# Shaping a minibinder for a bacterial hydrolase

The target is L-2-amino-thiazoline-4-carboxylic acid hydrolase from Desulfobacterales: MEQAIPIEECAKQRLQVLVYAFTLFTKNLMEEGVDREKVKRASDKVWTIMGGLAAEQMKPLFGESITIASLEQVGAIAEQVHGIEVKRETSESGIRTEFIECPWQKATTELNVPKDWRFCATGHVAFTETLFKGLNPKSSYKLTKAMPDGDQICEGITSV

The starting design is a 63-residue minibinder: SFFESLAKEIRESAIKALKKVPPNSLKAKYLEFIIELLDSDDEDDRKIGIPYYFFFLFFFFFN

The two are predicted to dock like this:
Amino acid sequence: MEQAIPIEECAKQRLQVLVYAFTLFTKNLMEEGVDREKVKRASDKVWTIMGGLAAEQMKPLFGESITIASLEQVGAIAEQVHGIEVKRETSESGIRTEFIECPWQKATTELNVPKDWRFCATGHVAFTETLFKGLNPKSSYKLTKAMPDGDQICEGITSV
Amino acid sequence: SFFESLAKEIRESAIKALKKVPPNSLKAKYLEFIIELLDSDDEDDRKIGIPYYFFFLFFFFFN
């Protein structure tokens, strides 16, 4: 029993299995001719609910009054949990986040999912906007660049 | 068909799970959404409900 994988590696592997299996399920739905807009709306609704759950989990850690600096930390935690590598910088417009590595983008690319069947851009916004607004109703989040749209990176702008 | 049998079993499992979560919680809203999809007369809705139920299980069992 000395061949156990470290807890961090187990978490990474569980995330990869989940992302790939779900990406394949979504691809197969589309190949079977399931209505694209129904799949997209379901994806966005699920990610909205997940964003709300994340906000509930984070609220005890940061209290009731959330600043822009706190939202930066919240974003960092969410990115760590989802295996997303980022570069982040503060500017006059708030926080600019550059998404370098994303398991969902990797899976859709590796599994040859057509761009029209990729809902990660709107799902990402649904999750992140709901999370940030759940912690600070005055916050706003926009995705200004998206790899499914042909950009080299995904880029988000957070403001209060 | 096996699809219809699976959808029926998943619907029953989701209803049982709904009884075990706090009322009006976000987990309950998720499960209610899945049940709504699996109860739909639209085959596309039922097909969508299946993988999203498994997503719920993986996220909350293995997270």
């Amino acid at each position: 029993m000395e061949q156990a994988i470290p807890i961090e590696e187990c978490a990474k592997q569980r995330l990869q299995v989940l992302v790939y299996a779900f990406t394949l399920f979504t691809k197969n739905l589309m190949e079977e001719g399931v209505d694209r807009e129904k799949v997209k709306r379901a994806s966005d609704k699920v990610w909205t609910i997940m964003g709300g759950l994340a906000a509930e989990q984070m609220k005890p850690l940061f209290g009731e009054s959330i600043t822009i600096a706190s939202l930066e930390q919240v974003g960092a935690i969410a990115e760590q949990v989802h295996g997303i590598e980022v570069k982040r910088e503060t500017s006059e417009s708030g926080i600019r986040t550059e998404f370098i590595e994303c398991p969902w983008q990797k899976a859709t690319t590796e599994l040859n999912v057509p761009k029209d069947w990729r809902f990660c851009a709107t799902g990402h916004v649904a999750f992140t906007e709901t999370l940030f607004k759940g912690l600070n109703p005055k916050s706003s989040y926009k995705l200004t660049k998206a790899m499914p749209d042909g950009d080299q990176i995904c880029e988000g702008i957070t403001s209060v | 068909s096996f699809f219809e049998s699976l959808a029926k079993e998943i619907r029953e499992s989701a209803i049982k799970a709904l009884k075990k979560v706090p009322p009006n919680s976000l987990k309950a809203k998720y499960l209610e959404f899945i049940i709504e999809l699996l109860d739909s007369d639209d085959e596309d809705d039922r097909k969508i409900g299946i993988p999203y139920y498994f997503f719920f299980l993986f996220f909350f069992f293995f997270n």

The site is mostly helical. It has a hydrophobic middle, including target residues L18, F22, F25, V46 and M50, with charged K38 toward one edge and E56 toward another. The binder meets it with helices 2 and 3 and the loop between them.

All structures and binding outcomes here are computed predictions, not measurements. Each mutant is made from and compared with the template, the best design so far. Mutations are always in the binder.

## Helix 3 beside target M50

Is the mutant with F to Y at position 59 a stronger binder, a weaker one, or unchanged? Stronger, the prediction says. Binder F59 rests against target M50. Tyrosine keeps that contact and adds a hydrogen bond to target H82, so its hydroxyl probably helps by reaching a polar partner while the ring stays packed. This mutant becomes the template.

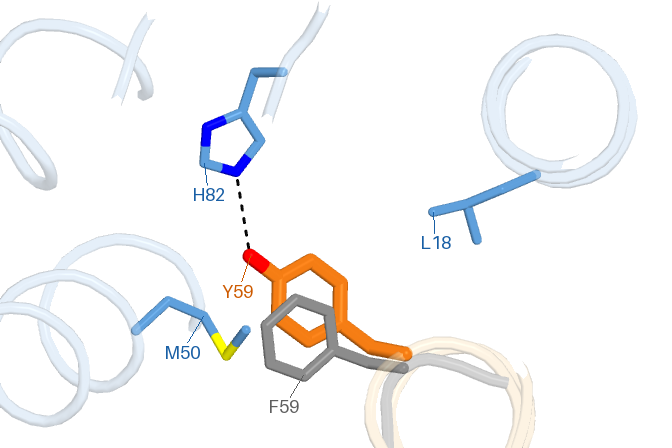
F to Y at position 59, with the old side chain in gray, the new one in orange, and target L18, M50 and H82 in blue. Here and below, any dashes link polar atoms that lie close in one sampled model; the discussion ignores those that don't recur across predictions.

What does Y to D at position 59 do to affinity? It lowers the predicted affinity. Tyrosine reaches target M50 and H82, whereas aspartate finds no steady partner. A short, charged side chain seems a poor substitute for a ring against methionine. The template keeps Y59.

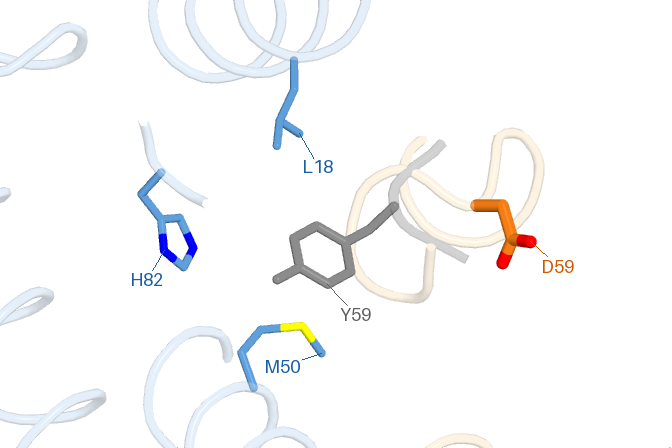
Y to D at position 59, with target L18, M50 and H82.

## The edge around target V34 and K38

Does D to H at position 42 sacrifice binding strength? No, modelled strength is about the same. This loop aspartate forms a salt bridge with target K38, which histidine only grazes. That bridge appears dispensable on its own, but the template stays as it is.

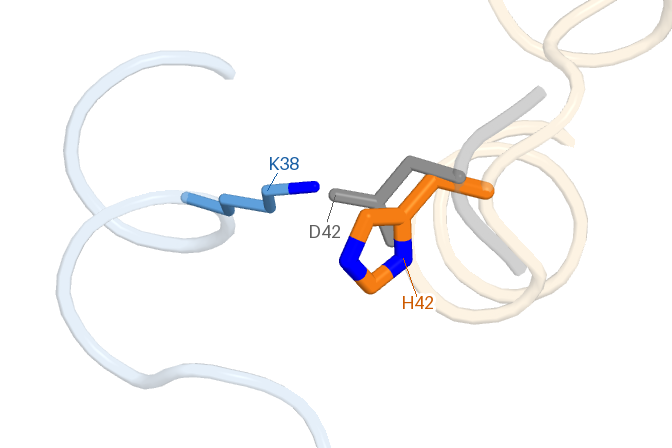
D to H at position 42, with target K38.

Would you expect D to K at position 44, with F to L at position 60, to loosen the binder's hold? Yes, the predicted hold is far looser, and the binder can no longer be placed reliably. In the template, binder D44 touches target V34 and hydrogen bonds to the backbone of target D35, while binder F60 covers target M50 and L53. A lysine might repel target K38, and leucine might cover less surface, but neither mutation is tested alone. Both are dropped.

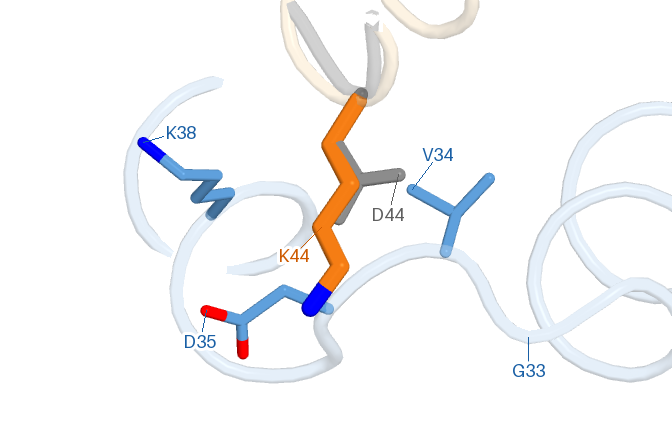
D to K at position 44, with the mutant laid onto the template's pose beside target V34, D35 and K38.

Do K to I at position 47 and F to Y at position 56 leave binding intact? Yes, predicted binding is essentially untouched. Binder position 47 trades target V34 for target L29, and neither ring at position 56 makes lasting contact. Exchanging one hydrophobic partner for another looks like an even trade, and neither mutation is kept.

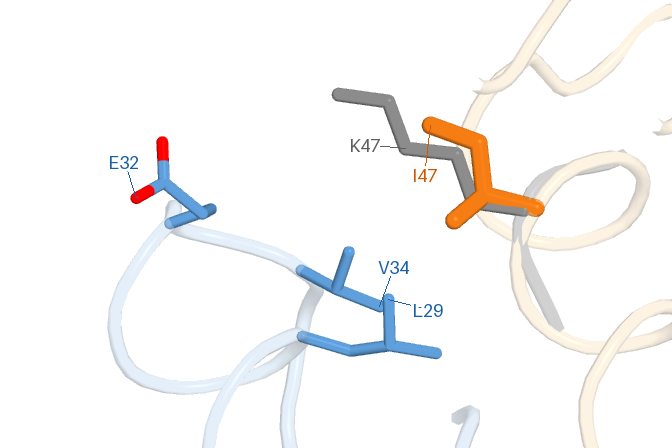
K to I at position 47, with target L29, E32 and V34.

Does I to L at position 48 make a better binder? No, a far worse one is predicted. Binder I48, early in helix 3, nestles against target V34, K38 and V39, while the mutant has no dependable placement. Leucine is the same size but branches farther from the backbone, which suggests that shape matters here. I48 stays.

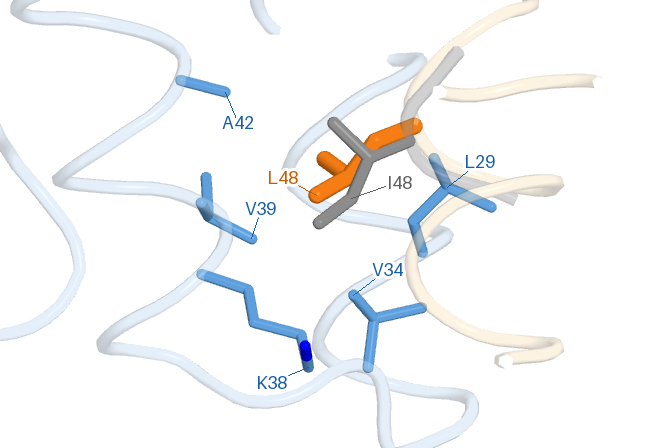
I to L at position 48, with target L29, V34, K38, V39 and A42.

## Helices 2 and 3 across the hydrophobic middle

Where do L to H at position 26 and F to L at position 58 land together: stronger, weaker or unchanged? Predicted binding is far stronger. In helix 2, histidine keeps leucine's contacts with target G52, L53 and E56 and adds a hydrogen bond to that glutamate. In helix 3, binder F58 lies against target L18, which the smaller leucine only brushes.

Elsewhere, binder D44 gains a salt bridge to target K38, and binder Y52 a hydrogen bond to target T26. A polar partner for E56 is a plausible benefit, though the credit belongs to the pair. Both mutations enter the template.

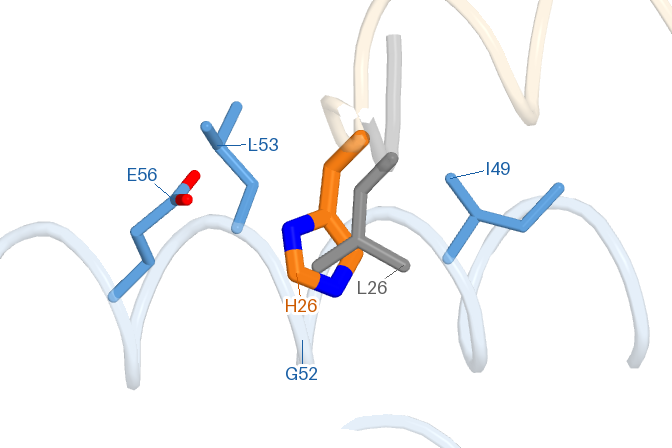
L to H at position 26, with target I49, G52, L53 and E56.

What happens to affinity with Y to H at position 30 and L to I at position 58? Computed affinity falls sharply. Binder Y30 spreads over target V46, I49 and M50, which the smaller, more polar histidine hardly reaches. Isoleucine at 58 makes firmer contact with target L18 than leucine does. Lost packing at 30 is a likely cause, though it is not isolated, and the template is unchanged.

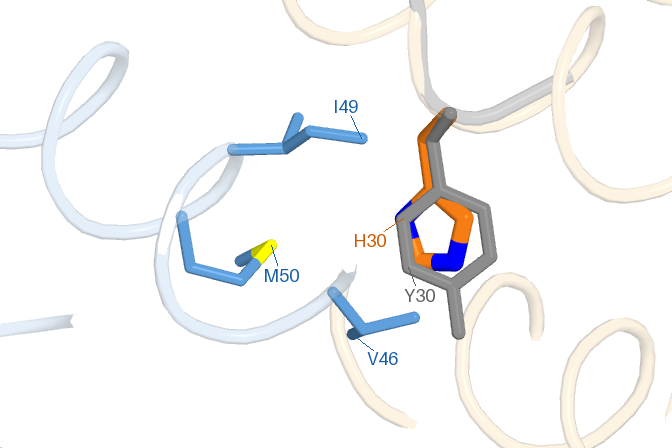
Y to H at position 30, with target V46, I49 and M50.

Does F to P at position 55 cost binding strength? Yes, a large loss is predicted. Binder F55 sits among target L18, F22, F25, V46 and W47, and proline retains only F22. Proline also lacks the backbone NH that a helix relies on, so it may distort helix 3 as well as vacate the patch. F55 stays.

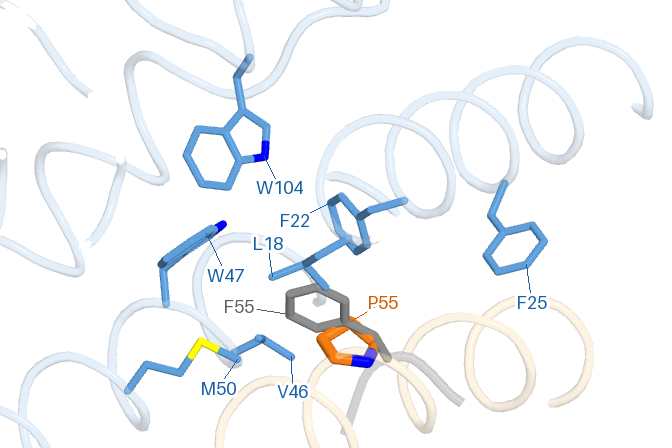
F to P at position 55, with target L18, F22, F25, V46 and W47.

Would you expect H to S at position 26 and F to L at position 33 to loosen the hold? No, the modelled hold tightens. Serine still hydrogen bonds to target E56, now through its backbone too, and adds a bond to the backbone of target L53. Binder position 33 shifts from target A42 and K45 to K45 and I49. The smaller side chains may let helix 2 settle more snugly, and both are carried into the template.

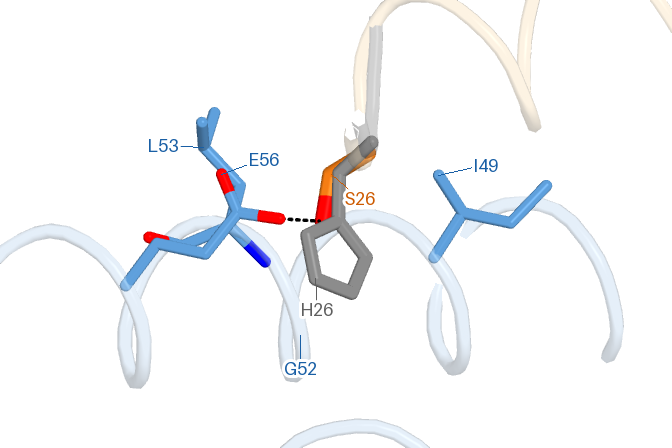
H to S at position 26, with target I49, G52, L53 and E56.

Does binding stay intact with Y to I at position 30 and P to M at position 51? No, predicted binding is badly impaired. Isoleucine keeps target I49 but gives up V46 and M50, and binder S26 loses its hydrogen bonds to target E56. Methionine meets target F25 and L29, just as proline does. Suspicion again falls on losing Y30, although replacing proline could also reshape helix 3. Neither mutation is kept.

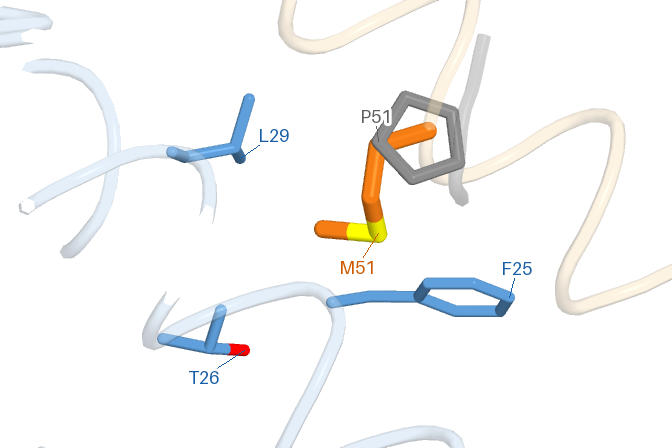
P to M at position 51, with target F25, T26 and L29.

## The flanks near target K45, K38 and L18

Do S to W at position 25 and L to E at position 33 improve the binder? No, it is predicted to be much worse. In the loop, binder S25 skims target E56, and tryptophan manages little more. Glutamate at 33 forms a salt bridge with target K45 but loses leucine's contact with target I49. The new bridge apparently cannot offset the lost packing, the added bulk, or both. The pair is dropped.

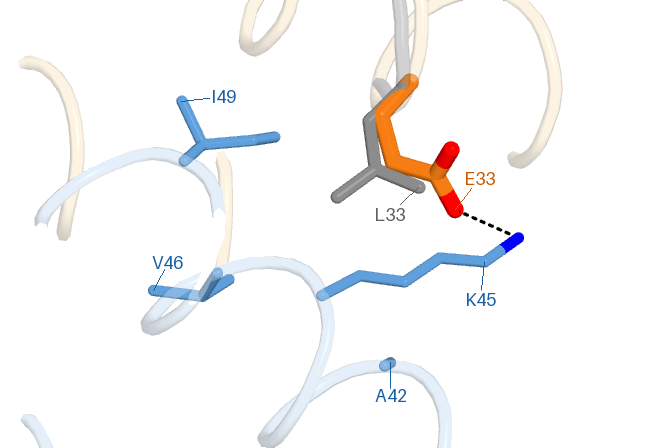
L to E at position 33, with target A42, K45, V46 and I49.

Is the combination of D to W at position 42 and Y to L at position 59 stronger, weaker or no different? Far weaker, by prediction. Tryptophan touches target K38 without aspartate's salt bridge. Leucine reaches only target M50, where tyrosine now spans L18, M50 and L53. The tolerance for histidine at 42 points toward position 59, but bulky tryptophan may carry its own cost. The template stands.

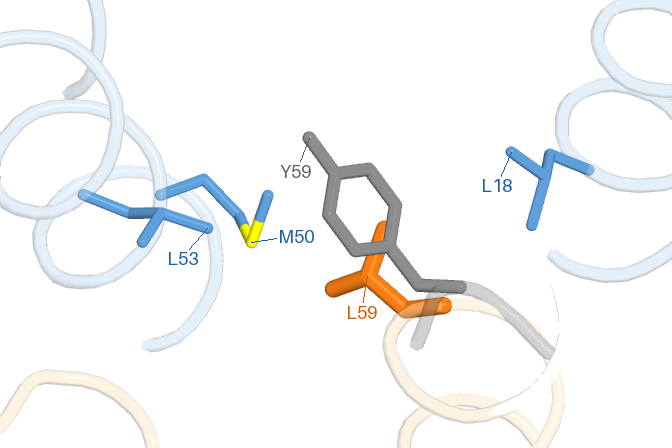
Y to L at position 59, with target L18, M50 and L53.

What does D to T at both positions 42 and 45 do to affinity? It greatly lowers the expected affinity, leaving no trustworthy bound arrangement. In the template, binder D42 forms a salt bridge with target K38, while binder D45 makes only glancing contact with it. Those contacts alone do not explain so large a loss. Perhaps the region needs its overall negative charge, or threonine disturbs the turn into helix 3. Both aspartates stay.

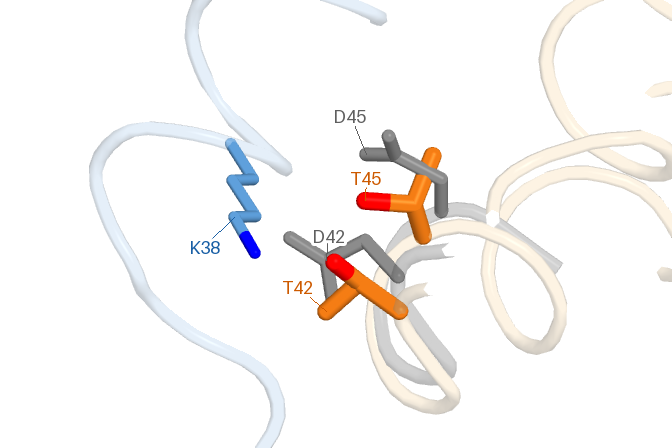
D to T at positions 42 and 45, with target K38.

Does L to K at position 58 sacrifice strength? Yes, computed binding strength drops steeply. Leucine scarcely meets target L18 and A21. Lysine does lean on L18, but binder Y52 loses its hydrogen bond to target T26, and binder F54 loses contact with target F25. A charge beside this hydrophobic surface may unsettle the seating of helix 3. L58 remains.

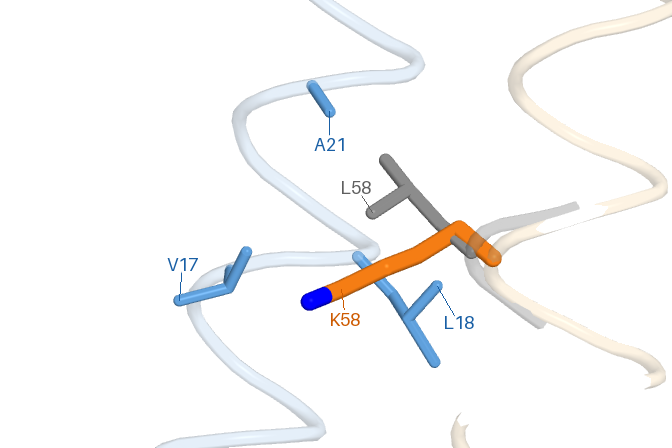
L to K at position 58, with target V17, L18 and A21.

## The helix tips at target E56 and R14

Should S to Q at position 26, with F to P at position 62, loosen the binder's grip? Yes, it loosens in the prediction. Glutamine lies against target G52, L53 and E56, but of serine's hydrogen bonds it keeps only the one from its own backbone to E56. Binder F62 covers target R14, V17 and L18, whereas proline reaches just R14. Either loss could matter, and neither mutation is kept.

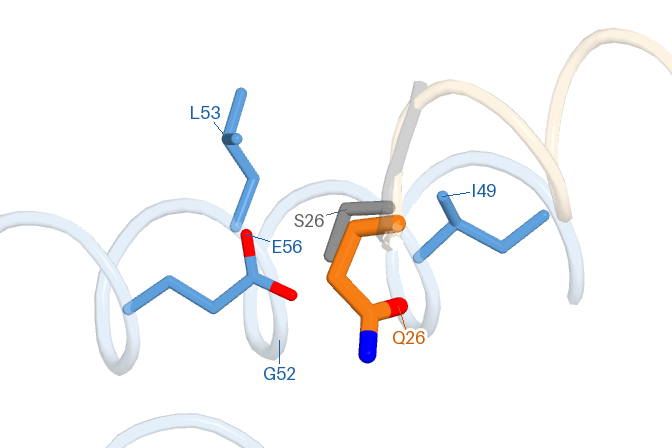
S to Q at position 26, with target I49, G52, L53 and E56.

Do S to H at position 25 and F to Y at position 62 leave binding intact? No, they impair modelled binding. Histidine turns serine's faint contact with target E56 into a hydrogen bond. Tyrosine stays on target R14 and adds a backbone hydrogen bond to it, but leaves target V17 and L18. The new bonds may be worth less than the lost hydrophobic cover. The template is unchanged.

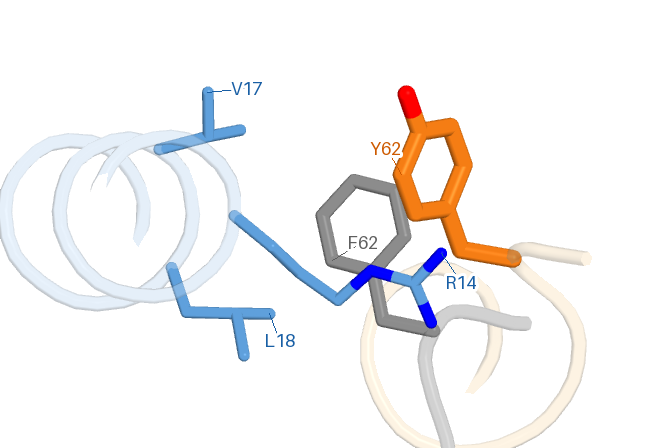
F to Y at position 62, with target R14, V17 and L18.

## The whole interface

The best design carries L to S at position 26, F to L at positions 33 and 58, and F to Y at position 59. It is predicted to bind far better than the start, with a confidently modelled interface.

Its sequence is: SFFESLAKEIRESAIKALKKVPPNSSKAKYLELIIELLDSDDEDDRKIGIPYYFFFLLYFFFN

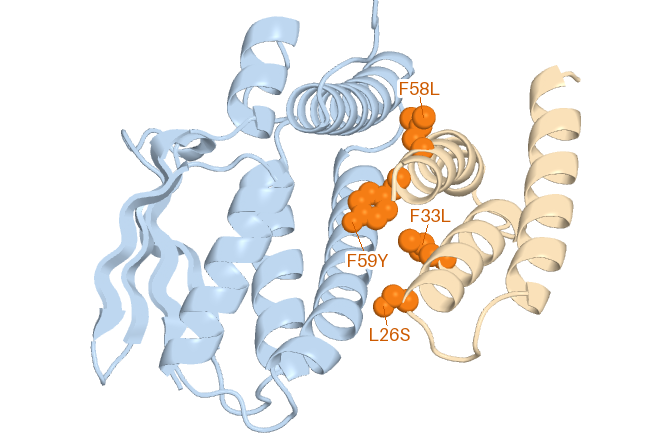
The final complex, with the target in pale blue, the binder in pale orange, and side chains that differ from the start as orange spheres.

What does this target want from a binder? Across the hydrophobic middle, the predictions favor aromatic side chains. Single mutations support binder F55, against target F22 and W47, and binder Y59, against target M50, although the tyrosine's early bond to target H82 is absent from the final interface. Paired mutations suggest keeping binder Y30 and F62 too. Binder Y52 is extensively engaged but never mutated.

Toward the edges, the predictions favor isoleucine at binder position 48 and a cluster of aspartates facing target K38. On helix 2, they favor a small hydrogen-bonding serine at 26, facing target E56, together with leucine at 33.

They argue against aspartate at binder position 59, lysine at 58, proline at 55 and even leucine at 48. They also caution against trading hydrophobic packing for a new salt bridge or hydrogen bond, as the mutants carrying E33 and Y62 both do at a predicted cost.